The surface covered by this nanobody lay on a toxin from Sphingopyxis. It ran from a helix near the N-terminus, across a few strands and an adjoining loop, to the C-terminal tail, mixing hydrophobic side chains with charged ones.

Target sequence: MAVRPEAEADIEDVADYTIEQWGAEQARHYVSDLRKAIEGLATNGLRHREEADVFPGLRRARSGHHLIFYLIDDERVDVLRLLHERRDAMRHLKG

Starting nanobody: QVQLQESGGGLVQAGGSLRLSCAASGNTRYNSYTGWYRQAPGKEREFVAAIIGENLTVYADSVKGRFTISRDNAKNTVYLQMNSLKPEDTAVYYCASVFLGYWGQGTQVTVSS

Structure prediction before any mutation:
Amino acid sequence: MAVRPEAEADIEDVADYTIEQWGAEQARHYVSDLRKAIEGLATNGLRHREEADVFPGLRRARSGHHLIFYLIDDERVDVLRLLHERRDAMRHLKG
Amino acid sequence: QVQLQESGGGLVQAGGSLRLSCAASGNTRYNSYTGWYRQAPGKEREFVAAIIGENLTVYADSVKGRFTISRDNAKNTVYLQMNSLKPEDTAVYYCASVFLGYWGQGTQVTVSS
């Protein structure tokens, strides 16, 4: 399991936004659920939808209102980014 | 915010080579995932190649073995080396910050037979 620096920054941004909107306790629960979903990818990561239109091998999983973008091979998960579902810029890649 | 500028397009004969550049400016620390996409007249935009993080590269099947994506971090520039070009590679080539939705304006590549 590896969480790339960009994804770590995304998690921090989610935490900050969630604290501002809902307060620290709700943010803690929300971020805890995100981290559990990330950890679970080591077990269930091959079952999530592939986003081949963005690039081959890319997958996404949902936790709350956020999408976790990652790659997975044999024994290793690479978490690339987390995006809010409404800021899914990859929809624009399809033309 | 990130700004992307493509360069290096042009007219080339089949079998020839071109190198495209995608220069990034602005807050590039969050935009390490750069991809190349292309759109030919009358077709949907399609994936060509991406460089992910420091050294992971991904290619569309149609360009594997002919195209190489690379990065020069000192220049904040991503390159697409295109070899053994074919007429079907004719398109406008766009670079993109893959997850953040920033796009360059495109550079025309025309491959004549």
């Amino acid at each position: 399991m590896a969480v790339r620096p960009e994804a770590e920054a995304d998690i921090e941004d989610v935490a900050d936004y969630t604290i501002e909107q809902w307060g620290a306790e709700q943010a803690r629960h929300y971020v805890s659920d995100l981290r559990k979903a990330i950890e679970g990818l080591a077990t269930n990561g091959l079952r999530h939808r592939e986003e081949a239109d963005v690039f081959p091998g890319l997958r996404r999983a949902r936790s709350g209102h956020h999408l976790i973008f990652y790659l997975i091979d044999d024994e290793r998960v690479d978490v690339l980014r987390l995006l809010h579902e409404r800021r899914d810029a990859m929809r624009h890649l399809k033309g | 915010q990130v700004q992307l500028q493509e360069s290096g397009g042009g007219l080339v004969q089949a079998g020839g080579s071109l190198r495209l550049s995608c220069a990034a400016s602005g807050n590039t620390r969050y935009n390490s995932y750069t991809g190349w996409y292309r759109q030919a007249p009358g077709k949907e935009r399609e994936f060509v190649a991406a460089i992910i993080g420091e050294n992971l590269t991904v290619y569309a099947d149609s360009v594997k073995g002919r195209f190489t994506i690379s990065r020069d971090n000192a220049k904040n520039t991503v390159y697409l080396q295109m070899n053994s070009l074919k007429p079907e590679d004719t398109a406008v080539y766009y670079c993109a910050s893959v997850f953040l939705g920033y796009w360059g304006q495109g550079t025309q590549v025309t491959v004549s037979s």

All structures here were computed, and every verdict on binding is a prediction from a modelled interface, not a measurement. Residues are numbered sequentially along each chain, without an antibody numbering scheme.

At the start, the binder's Phe99 sat among the target's Phe55, Leu58, Phe69, Leu80, Arg81 and Met90, while CDR1 met the helix at Glu6 and Ala9. Each candidate was built on the working design, the best so far, and compared with it.

The first candidate, Y30F in CDR1 with Y59F in CDR2, conferred no real change in predicted binding. Phe30 still rested on the target's Ala9 and added a backbone hydrogen bond to Arg81, while Phe59 only grazed the target's Pro56, as the tyrosine had. Neither hydroxyl seemed important, and neither swap was kept.

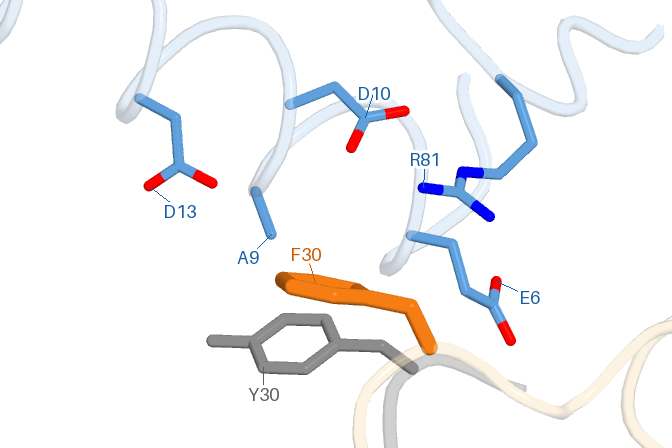
Y30F is shown near the target's Glu6, Ala9 and Arg81, with the old side chain gray, the new one orange and target residues blue. In every panel, a dashed line is a polar contact in that particular model; only those that persist from model to model count as bonds in the text.

With I52F in CDR2 and G101L in CDR3, binding was expected to be comparable. The pose shifted: Phe52 left the target's Phe55 for Arg4 and Glu6, and Leu101 reached Arg87 and Ala89. The binder's Arg29 gained salt bridges to Asp10 and Asp13 but approached the like-charged Arg81, and its Tyr33 and Phe47 lost packing. Gains apparently offset losses, and the starting design stood.

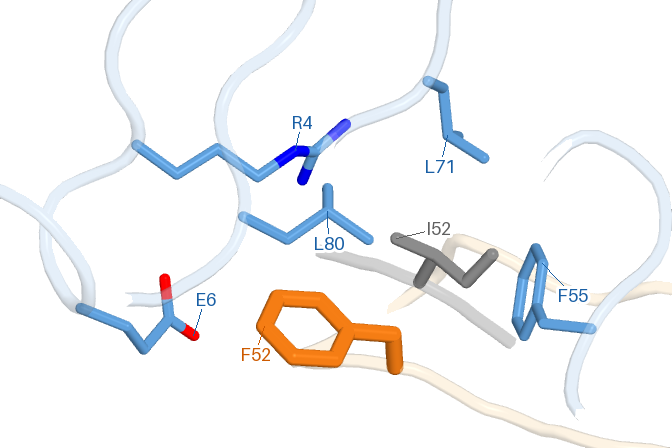
I52F is shown with the target's Arg4, Glu6, Phe55 and Leu80.

The binder bearing S32R in CDR1 and G101K in CDR3 was predicted to engage the target less tightly. Ser32 had hydrogen-bonded to the target's Glu6, and Gly101 had brushed Ala89. This candidate could not be placed reliably, so no new contacts explained the decline, and it was set aside.

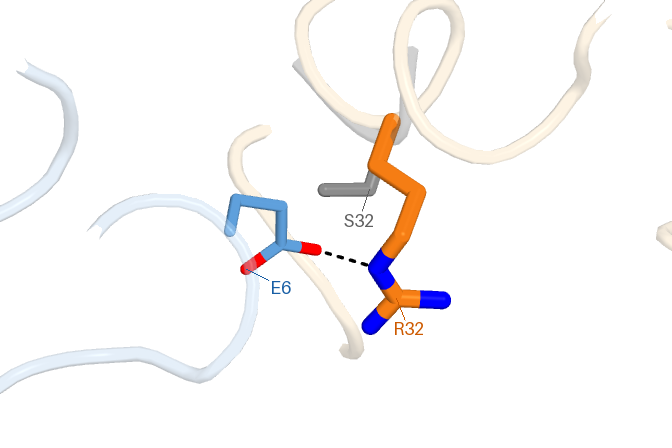
S32R is shown with the target's Glu6.

The effect of N55D and L56R, both in CDR2, was to strengthen predicted binding. Asn55 had made no lasting contact, and Leu56 had only skimmed the target's Arg4 and Leu71. Now Asp55 formed a salt bridge with Arg4, while Arg56 lay against Leu71 and paired with Asp73 and Asp78. Matching the charges on this patch plausibly produced the gain, and the candidate became the working design.

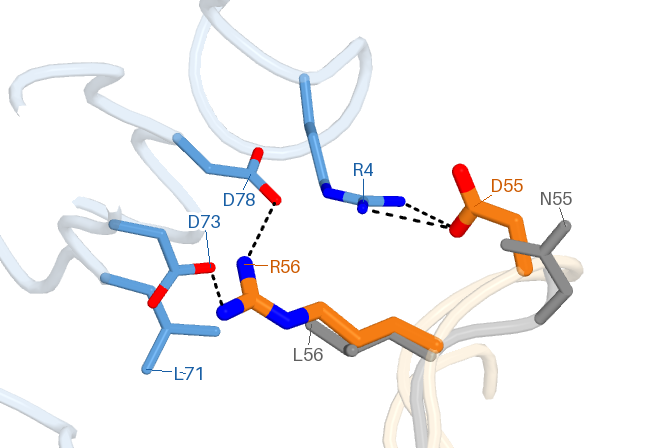
L56R and N55D are shown with the target's Arg4, Leu71, Asp73 and Asp78.

Given D55S and R56F, modelled binding dropped. Phe56 preserved the contact with the target's Leu71, but the salt bridges from both positions vanished, and the binder's Tyr33 lost touch with Arg4. Hydrophobic contact alone seemed a poor substitute for the charged pair, which stayed in the working design.

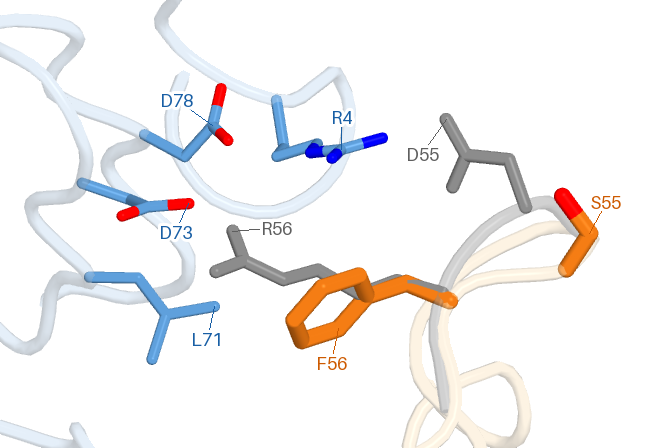
R56F and D55S are shown with the target's Arg4, Leu71, Asp73 and Asp78.

The variant with S32N and F99Y was predicted to bind far less strongly, and was discarded. It yielded no dependable pose. The swaps altered both the hydrogen-bonding partner of the target's Glu6 and the CDR3 ring in its hydrophobic pocket. Burying a hydroxyl there could be costly, but the blame could not be assigned to either swap.

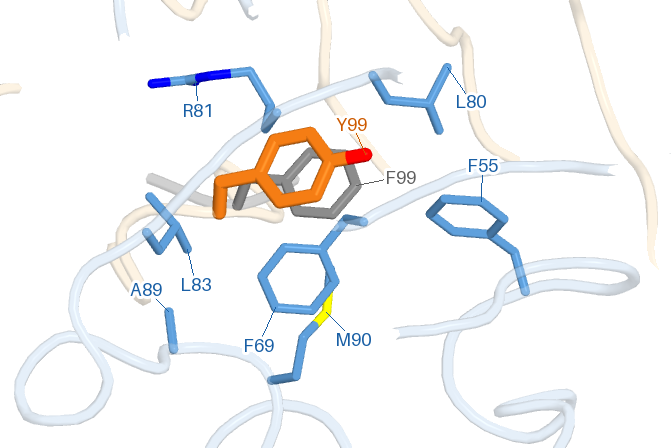
F99Y is shown with the target's Phe55, Phe69, Leu80, Arg81 and Met90.

Judged against the working design, D55K with V98A in CDR3 conferred diminished predicted binding. Lys55 lost the bridge to the target's Arg4, as expected of a positive charge. Ala98 gave up valine's contact with the target's Phe55 and made a backbone hydrogen bond to Arg81. The binder's Tyr33 also moved from Arg4 and Glu6 toward Phe55. Both swaps were dropped.

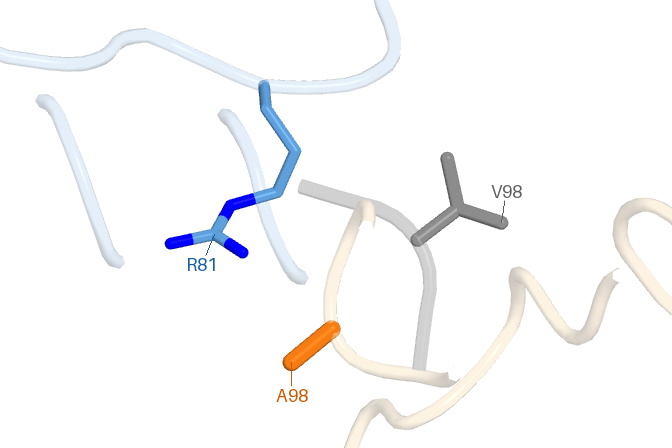
V98A is shown near the target's Arg81, with the old binder laid onto the new pose.

When R56K and F99G were made, binding was expected to be far poorer. No trustworthy pose emerged, and the working design was unchanged. Lysine retained the charge at binder position 56, whereas glycine removed the entire ring from the pocket, making F99G the likelier cause on chemical grounds.

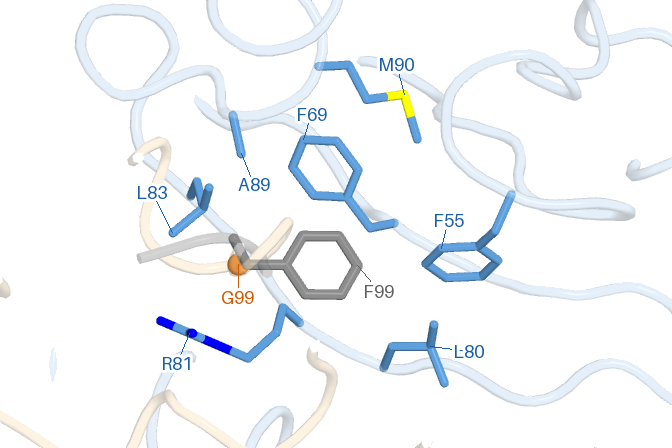
F99G is shown with the target's Phe55, Phe69, Leu80, Arg81 and Met90.

The candidate carrying T34Q in CDR1 and V58I in CDR2 was predicted to engage the target more tightly. Position 34 made no stable contact before or after, and Ile58 lay against the target's Phe55 and Pro56 just as valine had. The larger side chain may have fitted more snugly, but the contacts did not explain the gain. Both swaps were carried forward.

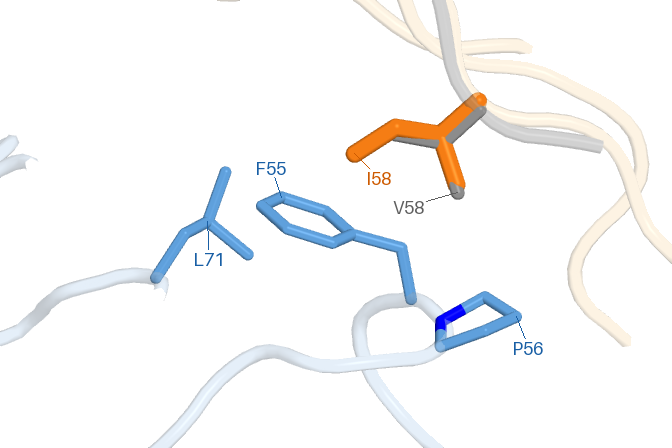
V58I is shown with the target's Phe55, Pro56 and Leu71.

The pair R56K and V98I left predicted binding much as it was, and was not adopted. Lys56 kept the target's Leu71 and Asp73, lost Asp78 and came close to the like-charged Arg4. Ile98 met the target's Phe55, as valine had. That lysine was tolerated here pointed further toward F99G as the cause of the earlier collapse.

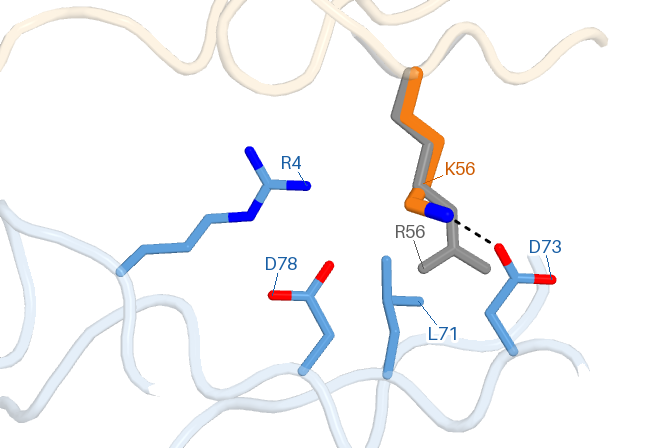
R56K is shown with the target's Arg4, Leu71, Asp73 and Asp78.

Given Y33R in CDR1 and G53F in CDR2, modelled binding fell sharply. Arg33 formed a salt bridge with the target's Glu6 and kept the hydrogen bond to the Leu80 backbone, but lost tyrosine's packing against Arg4, Glu6 and Arg81. Phe53 reached Arg4, Asp78 and Leu80, while the binder's Asp55 lost Arg4 and its Arg56 lost Leu71. The new contacts seemingly displaced more useful ones, so neither swap was kept.

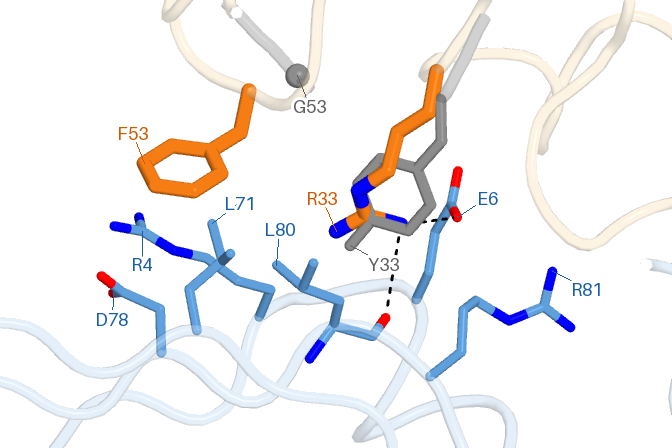
Y33R and G53F are shown with the target's Arg4, Glu6, Asp78, Leu80 and Arg81.

The variant with Y59E and A96L was expected to bind about as strongly. Glu59 gave up a marginal contact with the target's Pro56, while Leu96 in CDR3 reached Leu93, which alanine had not. Other packing was gained, but the binder's Phe99 lost the target's Phe55. With no clear net benefit, the working design stood.

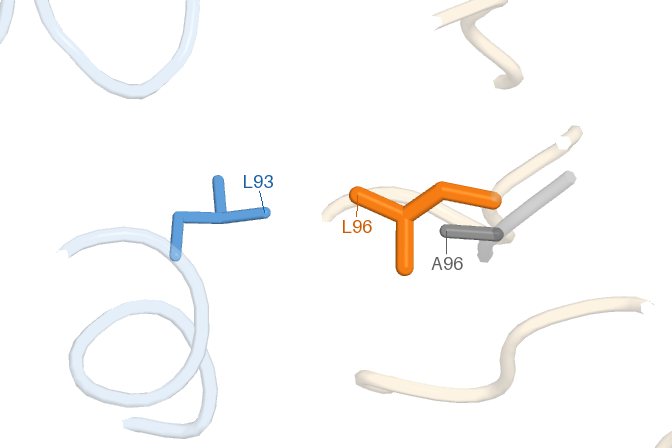
A96L is shown with the target's Leu93.

Compared with the working design, Y30I with I52W conferred weaker predicted binding and was rejected. Ile30 lost tyrosine's firm contact with the target's Glu6 and Ala9, and Trp52 lay on Leu71 instead of Phe55. The binder's Arg56 lost Leu71 and its Asp55 lost Arg4, suggesting that the bulky indole disturbed its neighbors.

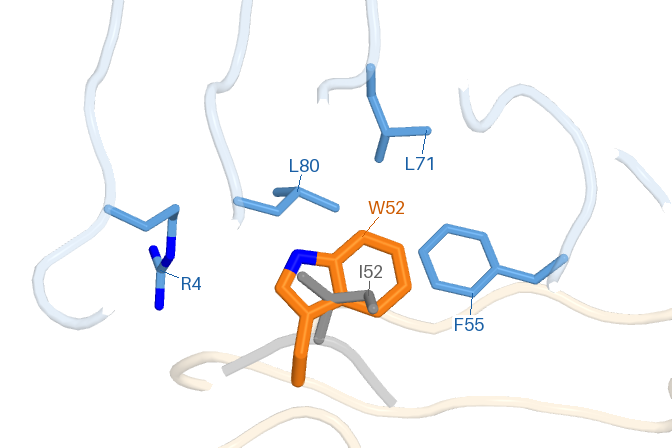
I52W is shown with the target's Arg4, Phe55, Leu71 and Leu80.

With A50R in CDR2 and L100M in CDR3, binding was predicted to be poorer. Arg50 pressed against the target's Phe55, which alanine had only brushed, and the binder's Val98 traded that ring for Leu93. Met100 stayed peripheral. A long, charged side chain may have suited this hydrophobic spot badly, and the pair was dropped.

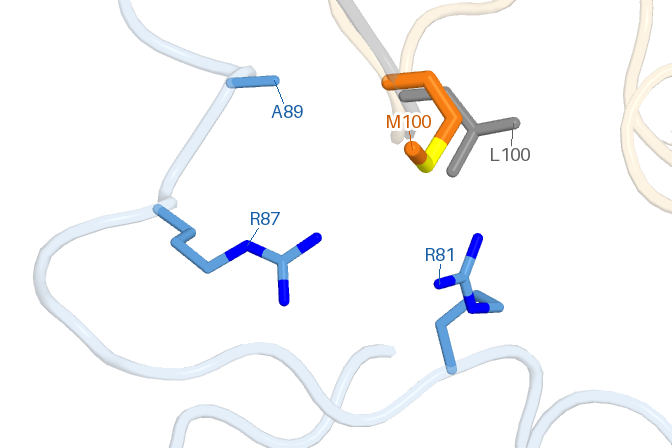
L100M is shown with the target's Arg81, Arg87 and Ala89.

The binder bearing Y33R and G53D was modelled as engaging the target less tightly, and was also dropped. Arg33 again paired with the target's Glu6 but now sat near Arg4, while Asp53 sat near Asp78, both like-charge encounters. The binder's Asp55 lost Arg4, and its Arg56 lost Leu71 and Asp73. Both Y33R candidates thus disrupted the CDR2 contacts, though each had also replaced Gly53.

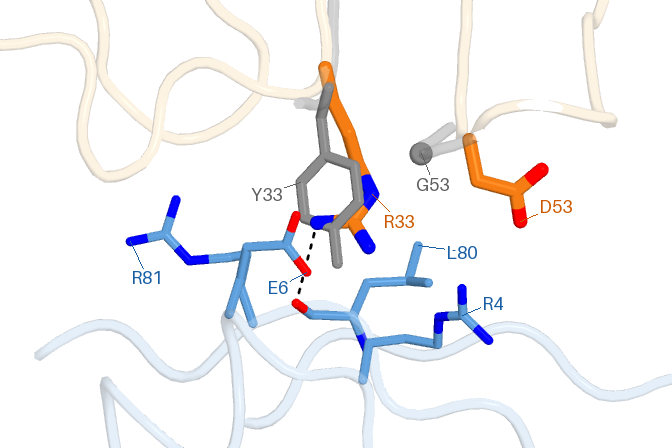
Y33R and G53D are shown with the target's Arg4, Glu6, Leu80 and Arg81.

Swapping in E54D and L100Q left predicted binding about level. Binder position 54 in CDR2 made no persistent contact with either acid, and Gln100 skimmed the target's Arg81 and Ala89 as leucine had. Both positions appeared tolerant, and the working design stayed as it was.

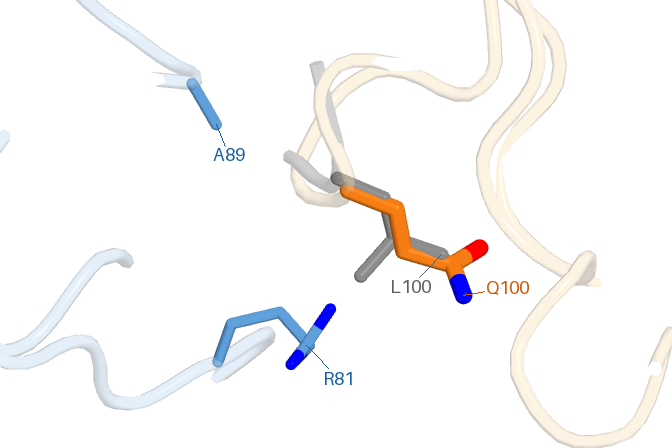
L100Q is shown with the target's Arg81 and Ala89.

Given V98I and L100Q, predicted binding rose, and both were kept. Ile98 held the target's Phe55 and also reached Met90, while Gln100 remained at the rim. The binder's Phe99 exchanged Phe55 for Leu83. Fuller hydrophobic packing was a plausible reason, but each swap had already appeared in a neutral pair, so neither could take sole credit.

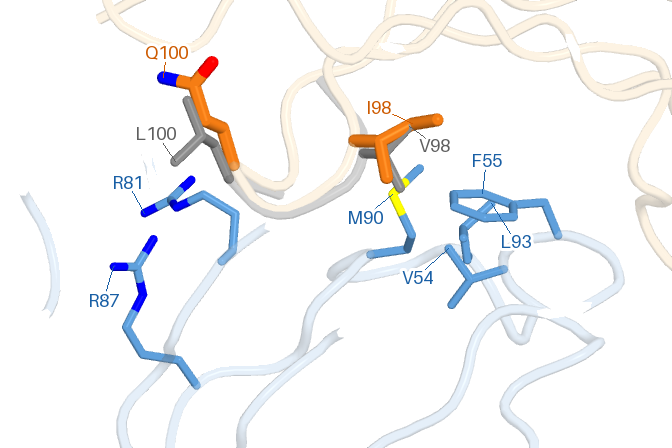
V98I and L100Q are shown with the target's Phe55, Arg81, Met90 and Leu93.

That candidate was the best overall, carrying T34Q, N55D, L56R, V58I, V98I and L100Q. It was predicted to bind far better than the starting design, with moderate confidence in the modelled interface.

Final sequence: QVQLQESGGGLVQAGGSLRLSCAASGNTRYNSYQGWYRQAPGKEREFVAAIIGEDRTIYADSVKGRFTISRDNAKNTVYLQMNSLKPEDTAVYYCASIFQGYWGQGTQVTVSS

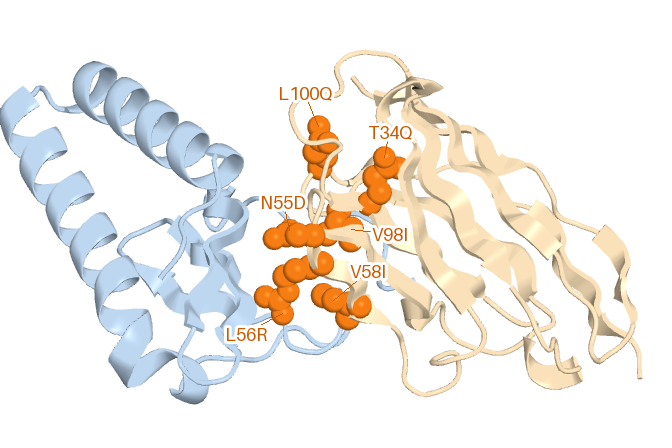
The final complex is shown with the target pale blue, the binder pale orange and side chains that differ from the start as orange spheres.

For this target, the predictions favored a hydrophobic core flanked by matched charges. The core had the binder's Phe99 in the pocket formed by the target's Leu58, Phe69, Leu80 and Leu83, with Phe47, Ile52, Ile58 and Ile98 around the target's Phe55. Framework residues Tyr37 and Trp103 covered the target's Met90 and Leu93. In CDR2, the favored pattern was an acid at 55 facing Arg4 and a base at 56, ideally arginine, facing Asp73 and Asp78. In CDR1, Ser32 and Tyr33 hydrogen-bonded to Glu6, with Tyr33 also holding the Leu80 backbone.

Although every swap was tested in a pair, the predictions argued against replacing the binder's Phe99, Tyr33, Ser32 or Gly53, removing the charges at 55 and 56, or placing arginine at 50 or tryptophan at 52. Binder positions 54, 59 and 100 looked the freest to vary.